# A nanobody against Streptomyces flavodoxin

The surface this nanobody covers on Streptomyces flavodoxin spans part of a helix, neighboring strands and loops, and mixes hydrophobic side chains with acidic ones. All structures and effects on binding described here come from computation and have not been tested experimentally.

Target sequence: MTGKTGKVLVTYGTTNGSTAQIAEAIAEVLRKDGLTVEALPARSVTSVSPYDAVVVGGGLYAGRWHKDARRFVRRHHRGLAERPLWLFSSGPLDASAAERDIPPVPGVRKAMTELDANEHVTFGGCLEEVRRDGWPG

Starting nanobody: EVQLVESGGGLVQAGGSLGLSCSASGLTVGFSDNGWYRQAPGKQREFVARIGFLGSKKYADTVKGRFTISRDNAKNTVYLQMNSLKPEDTAVYYCSSRGIRNEDYWGQGTLVTVSS

Predicted starting complex, target first:
């Protein structure tokens, strides 16, 4: 019965928990849509092989993805390149920035290119932004 | 079996507006990267708009500012709102969906004719 429900990892690097809240909100929406989803801190993930798809997020600090997200991408590079991949960033941006298409920071843009990631989205760091437009709606 | 069914096509005057819908069955649009493409007679199919799994939106330069893609997960439906239509927007419009395992699906198309 492989592929019937799909298994997704939503993983994140964070210092203060806000990115974790965003990751859990993403996971909740995906579960409501019938997927099996694990939301895990990036440092706790030992393998991506059990998952059909991966979402990786990181808090932004001084213009860089949190170190745990960067290390996760480096550590699991091959496995991520073999799977559909989505990326997100979470930062201390004001609400007006969340209404504009904010490009990924250079290190994340490089990861998108190397891993052929399907999409990157920047959130302003709150649950309401996750539930707004397009995703979950 | 996956089906994508477009609706909302028709004849419209230049400068007018038209809304297209794409209803999905056998897949969940909230798990998918969803897009619209179009093909005019004698031309290659071209990208129009897409909405990603996480909600990012992209548009072809020729439609930016005039077209809006959106998605209603509860109705399992993707929309394309087309404003300020031009005769060169005349085409058969196809919705597409790429599932979480990168499988691609296409609808049958709906004809949009923009008269001057």
């Amino acid at each position: 019965m492989t592929g019937k429900t799909g298994k997704v990892l939503v993983t994140y690097g964070t210092t203060n928990g806000s990115t974790a809240q965003i990751a859990e909100a993403i996971a909740e929406v995906l579960r409501k849509d019938g997927l099996t989803v694990e939301a895990l801190p990036a440092r706790s993930v030992t393998s991506v092989s059990p998952y059909d798809a991966v979402v990786v997020g990181g808090g932004l600090y001084a213009g860089r993805w949190h170190k745990d997200a960067r290390r996760f991408v480096r550590r699991h590079h091959r496995g991520l390149a073999e799977r559909p991949l989505w990326l997100f960033s979470s930062g201390p941006l004001d609400a007006s920035a969340a209404e504009r298409d904010i490009p990924p920071v250079p290190g994340v843009r490089k990861a998108m290119t190397e891993l052929d990631a399907n999409e990157h989205v920047t959130f302003g760091g709150c649950l309401e932004e996750v539930r707004r437009d397009g995703w979950p709606g | 079996e996956v089906q994508l069914v477009e609706s909302g096509g028709g004849l419209v005057q230049a400068g007018g507006s038209l809304g297209l819908s794409c209803s999905a069955s056998g897949l969940t649009v909230g798990f998918s990267d969803n897009g619209w493409y179009r093909q005019a007679p004698g031309k290659q199919r071209e990208f129009v708009a897409r909405i990603g799994f996480l909600g990012s939106k992209k548009y072809a330069d020729t439609v930016k500012g005039r077209f809006t893609i959106s998605r209603d997960n509860a109705k399992n439906t993707v929309y394309l709102q087309m404003n300020s239509l031009k005769p060169e927007d005349t085409a058969v419009y196809y919705c597409s969906s790429r599932g979480i395992r990168n499988e691609d699906y296409w609808g049958q198309g709906t004809l949009v004719t923009v008269s001057s």

Residues are numbered sequentially along each chain, without an antibody numbering scheme. Each variant is built on, and compared with, the best design so far.

## The CDR3 contact with Leu35 and Trp86

With isoleucine 100 to valine, the binder is predicted to bind less avidly. Ile100, in CDR3, rests against the target's Leu35 and Trp86. Valine is one carbon shorter and may reach them less well, though the variant has no reliable modeled position to confirm this.

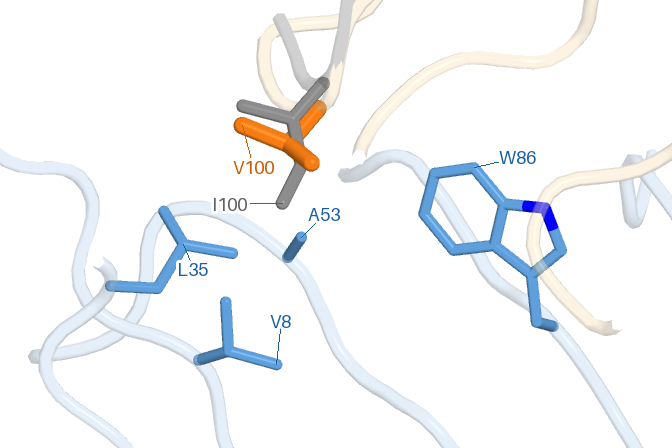
Isoleucine 100 to valine near target Leu35 and Trp86, with the old side chain gray, the new one orange and target residues blue. Each close-up shows one of several predicted models, with close polar atoms joined by dashes; a bond that most other predictions lack is treated as absent in the text.

## CDR2 and the surface around Glu119

Against the starting design, leucine 54 to arginine loses heavily on predicted binding. Leu54, in CDR2, lies against the target's Trp86, Glu119, Val121 and Trp135, and makes a backbone hydrogen bond to Glu119. The variant cannot be placed with confidence. Despite the nearby glutamate, this largely hydrophobic site probably accommodates a charge poorly.

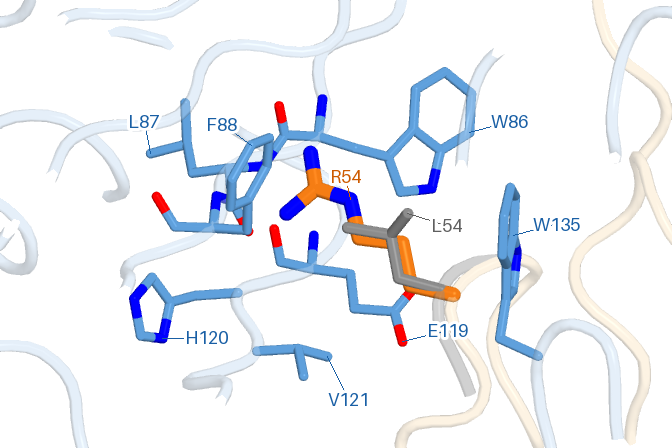
Leucine 54 to arginine, overlaid on the earlier pose, near target Trp86, Glu119 and Val121.

With isoleucine 51 to proline in place, the target is predicted to be engaged far worse. Ile51 has no consistent target contact, so the cause may be indirect: proline restricts the backbone and lacks an amide hydrogen, which could distort CDR2.

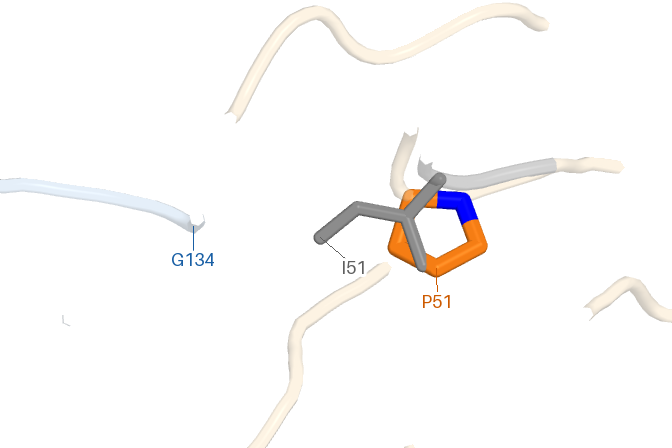
Isoleucine 51 to proline, overlaid on the earlier pose, near target Gly134.

Combining glycine 52 to glutamine, phenylalanine 53 to isoleucine and leucine 54 to aspartate is expected to hinder binding severely. Gly52 only grazes the target's Glu119, while Phe53 meets its Leu30 and Trp86. No dependable pose emerges. An aspartate beside Glu119 could be repelled, but the three effects cannot be separated.

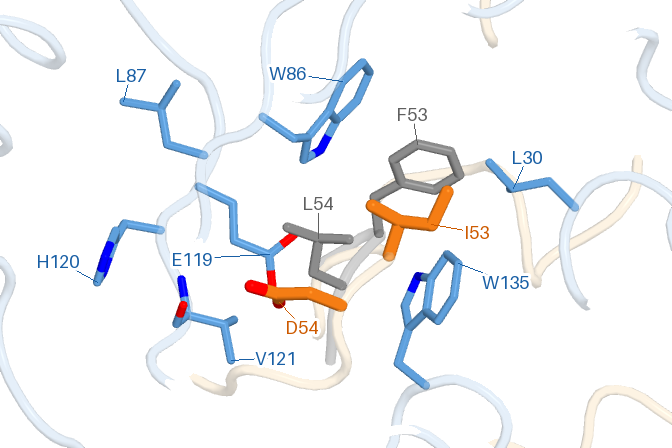
Leucine 54 to aspartate and phenylalanine 53 to isoleucine, overlaid on the earlier pose, near target Leu30, Trp86 and Glu119.

The variant with phenylalanine 31 to leucine, leucine 54 to asparagine and isoleucine 100 to phenylalanine is judged far worse in predicted binding. Phe31, in CDR1, touches the target's Asp33 and Leu35, so all three loops change at contact points. The resulting arrangement is uncertain, and no single replacement can be blamed.

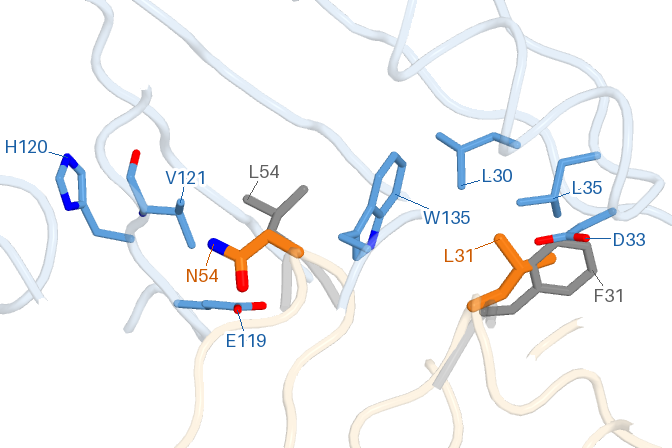
Leucine 54 to asparagine and phenylalanine 31 to leucine, overlaid on the earlier pose, near target Asp33, Leu35 and Val121.

Threonine 28 to tyrosine, glycine 52 to lysine and leucine 54 to glutamine together greatly impair modeled binding. Thr28 only brushes the target's Asp33, and the variant finds no convincing fit. A polar residue at 54 is again a suspect, as is crowding at 52. The starting design remains the best so far.

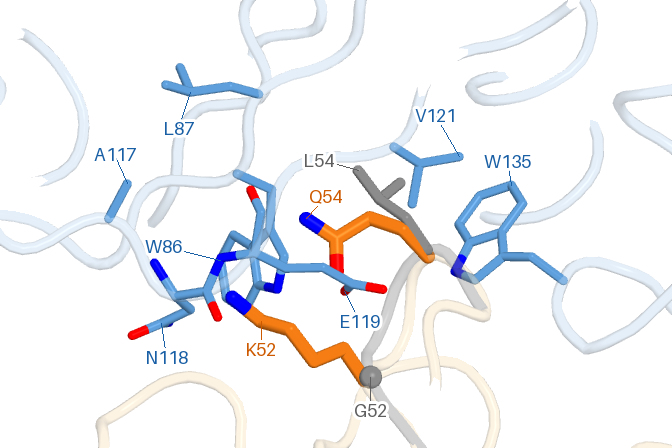
Leucine 54 to glutamine and glycine 52 to lysine, overlaid on the earlier pose, near target Trp86, Glu119 and Trp135.

## CDR3 beside Asp52

With arginine 101 to phenylalanine, the binder is predicted to bind more avidly. Arg101 leans on the target's Asp52 without a salt bridge. The phenyl ring keeps that contact and adds Gly6, Val8, Leu35 and Ala53, suggesting that this spot rewards nonpolar surface over positive charge. The binder also shifts, bringing Ile100 against target Leu30. This replacement is carried forward.

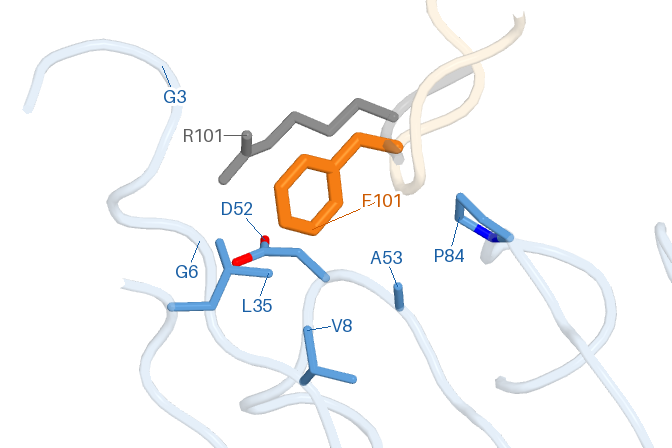
Arginine 101 to phenylalanine among target Gly6, Val8, Leu35, Asp52 and Ala53.

## CDR2 around Trp86 and Trp135

Against this new best design, phenylalanine 53 to tryptophan roughly ties on predicted binding. Phe53 now touches the target's Leu30, Trp86 and Trp135, with backbone hydrogen bonds to Glu119 and Trp135. Tryptophan adds target Ile26 and Val55 but loses the bond to Trp135, while binder Glu103 gains a salt bridge with target Lys4. Gains and losses may cancel, and Phe53 stays.

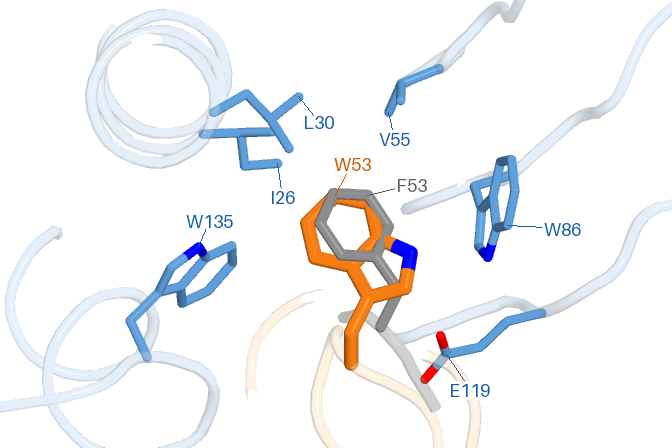
Phenylalanine 53 to tryptophan near target Ile26, Leu30, Val55 and Trp86.

With phenylalanine 53 to valine, leucine 54 to tryptophan and serine 56 to leucine, the target is predicted to be engaged about as well as before. Val53 gives up the target's Leu30 and Trp135, whereas Trp54 reaches Ile26, Val55, His120 and Phe123 and hydrogen-bonds to the backbone of Leu87. Leu56 touches target Asp101 and Glu119, but binder positions 54 to 56 lose their hydrogen bonds to Glu119. The larger ring may compensate for these losses. The combination is not kept.

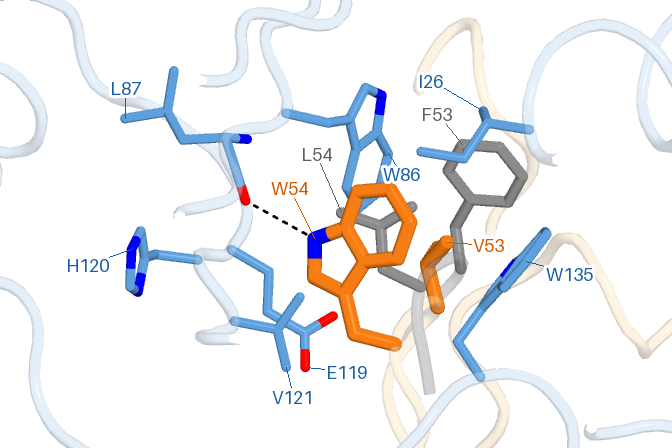
Leucine 54 to tryptophan and phenylalanine 53 to valine near target Ile26, Trp86, His120 and Trp135.

For this binder, leucine 54 to threonine is expected to hinder binding greatly. The complex no longer models reliably. Small, polar threonine probably cannot cover the target's Trp86, Val121 and Trp135 as leucine does.

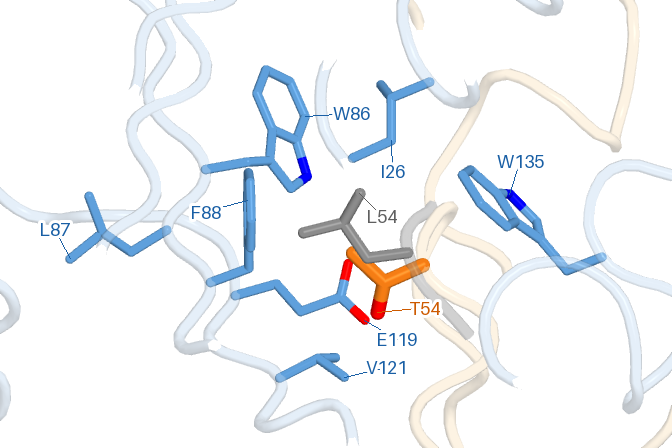
Leucine 54 to threonine, overlaid on the earlier pose, near target Trp86, Val121 and Trp135.

The phenylalanine 53 to aspartate variant is judged much worse in computed binding. Its placement is uncertain, but a carboxylate among the target's Leu30, Trp86 and Trp135 would presumably shed water with little in return.

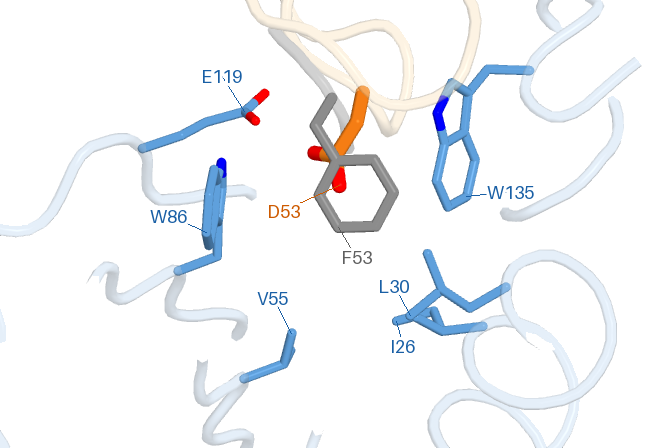
Phenylalanine 53 to aspartate, overlaid on the earlier pose, near target Leu30, Trp86 and Trp135.

Serine 56 to phenylalanine sharply impairs predicted binding. Ser56 hydrogen-bonds to the target's Glu119 through both backbone and side chain, and the variant has no trustworthy pose. Losing the hydroxyl may not be the whole explanation, since leucine was tolerated here in combination. The rigid ring may also be too bulky.

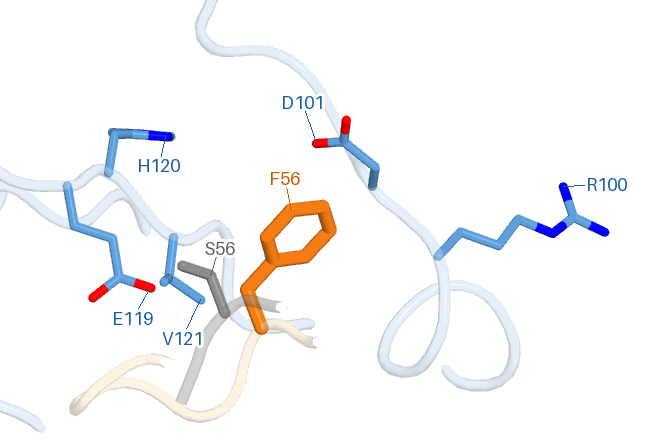
Serine 56 to phenylalanine near target Arg100, Asp101 and Glu119.

With phenylalanine 53 to tyrosine, the binder is expected to bind far less avidly. No clear binding arrangement is found. Because the larger tryptophan fits, size alone is an unlikely cause; the added hydroxyl may point into hydrophobic surroundings without a partner.

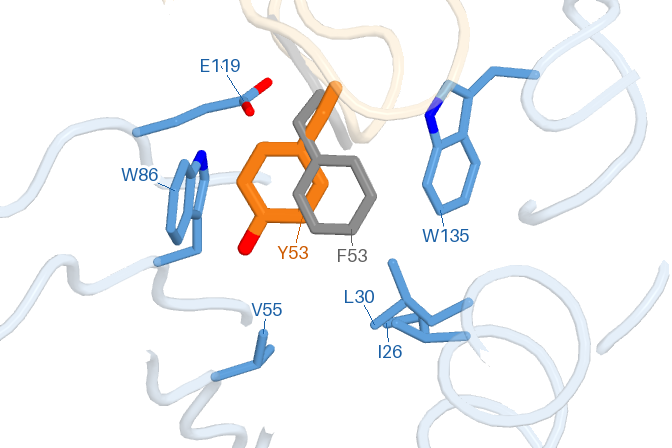
Phenylalanine 53 to tyrosine, overlaid on the earlier pose, near target Ile26, Leu30 and Val55.

Against the best design so far, phenylalanine 53 to leucine comes out about even on modeled binding. Leucine keeps the target's Trp86 and Trp135 and the backbone bond to Glu119, but loses Leu30 and the bond to Trp135. Elsewhere, binder Phe31 gains target Trp135 and Ile100 gains Val8. An aromatic ring thus seems optional at 53, though Phe53 is retained.

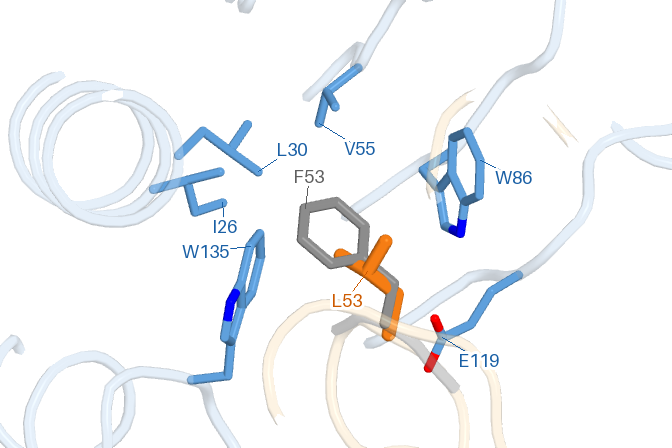
Phenylalanine 53 to leucine near target Leu30, Trp86 and Trp135.

## CDR1, the helix and the target's N-terminus

With threonine 28 to serine, aspartate 33 to glutamate and lysine 57 to isoleucine in place, the target is predicted to be engaged better. Ser28 preserves the hydrogen bond that Thr28 now makes to target Asp33. The binder's own Asp33 hydrogen-bonds to target Trp86 but sits near the like-charged Glu119; its glutamate replacement has no lasting target contact, nor does either residue at 57. Binder Gly26 gains a backbone-to-backbone hydrogen bond with target Gly3. That bond or reduced repulsion could help, but no replacement can be credited alone. All three are carried forward.

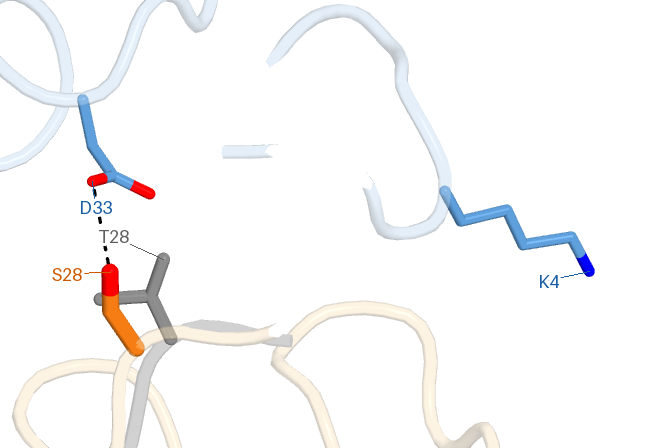
Threonine 28 to serine near target Lys4 and Asp33.

For this updated binder, phenylalanine 31 to leucine is expected to help binding. Phe31 lies along the target's helix at Val29, Leu30 and Asp33. Leucine keeps the latter two, and binder Leu27 gains contact with target Thr2. The smaller side chain may let CDR1 settle better, which suggests that the earlier combination containing Leu31 suffered from its other replacements or its different background. Leu31 is kept.

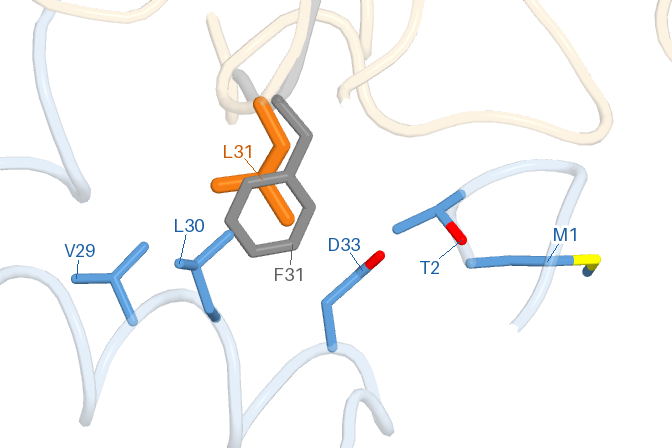
Phenylalanine 31 to leucine near target Thr2, Val29, Leu30 and Asp33.

## What this target wants from a binder

The best design overall carries Ser28, Leu31, Glu33, Ile57 and Phe101. It is predicted to bind far better than the start, with a confidently modeled interface.

Final nanobody: EVQLVESGGGLVQAGGSLGLSCSASGLSVGLSENGWYRQAPGKQREFVARIGFLGSIKYADTVKGRFTISRDNAKNTVYLQMNSLKPEDTAVYYCSSRGIFNEDYWGQGTLVTVSS

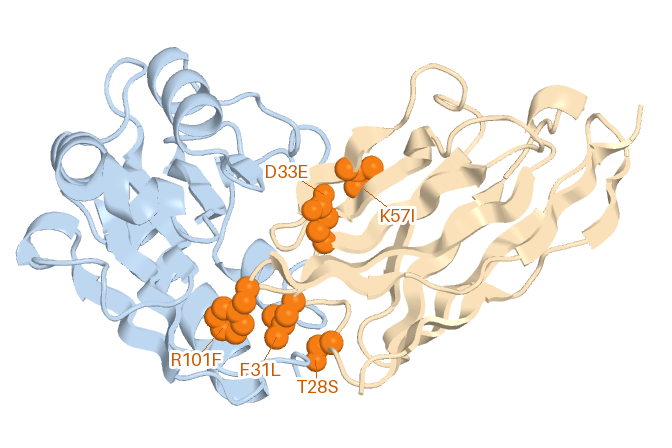
The final complex, with the target pale blue, the binder pale orange and side chains that differ from the start as orange spheres.

The predictions favor a hydrophobic center, with binder positions 53 and 54 against the target's Trp86 and Trp135. Phenylalanine, leucine or tryptophan serves at 53 and leucine at 54, where tryptophan is tolerated in combination. Beside them, the CDR2 backbone and the small, polar Ser56 hydrogen-bond to target Glu119.

In CDR3, the predictions favor isoleucine over valine at 100, and phenylalanine at 101 to cover target Val8, Leu35 and Ala53. In CDR1, they favor leucine at 31 against the helix, while Ser28 supplies hydrogen bonds to target Asp33 and Met1. The modeled results argue against charged or small polar side chains at 54, aspartate or tyrosine at 53, phenylalanine at 56 and proline at 51.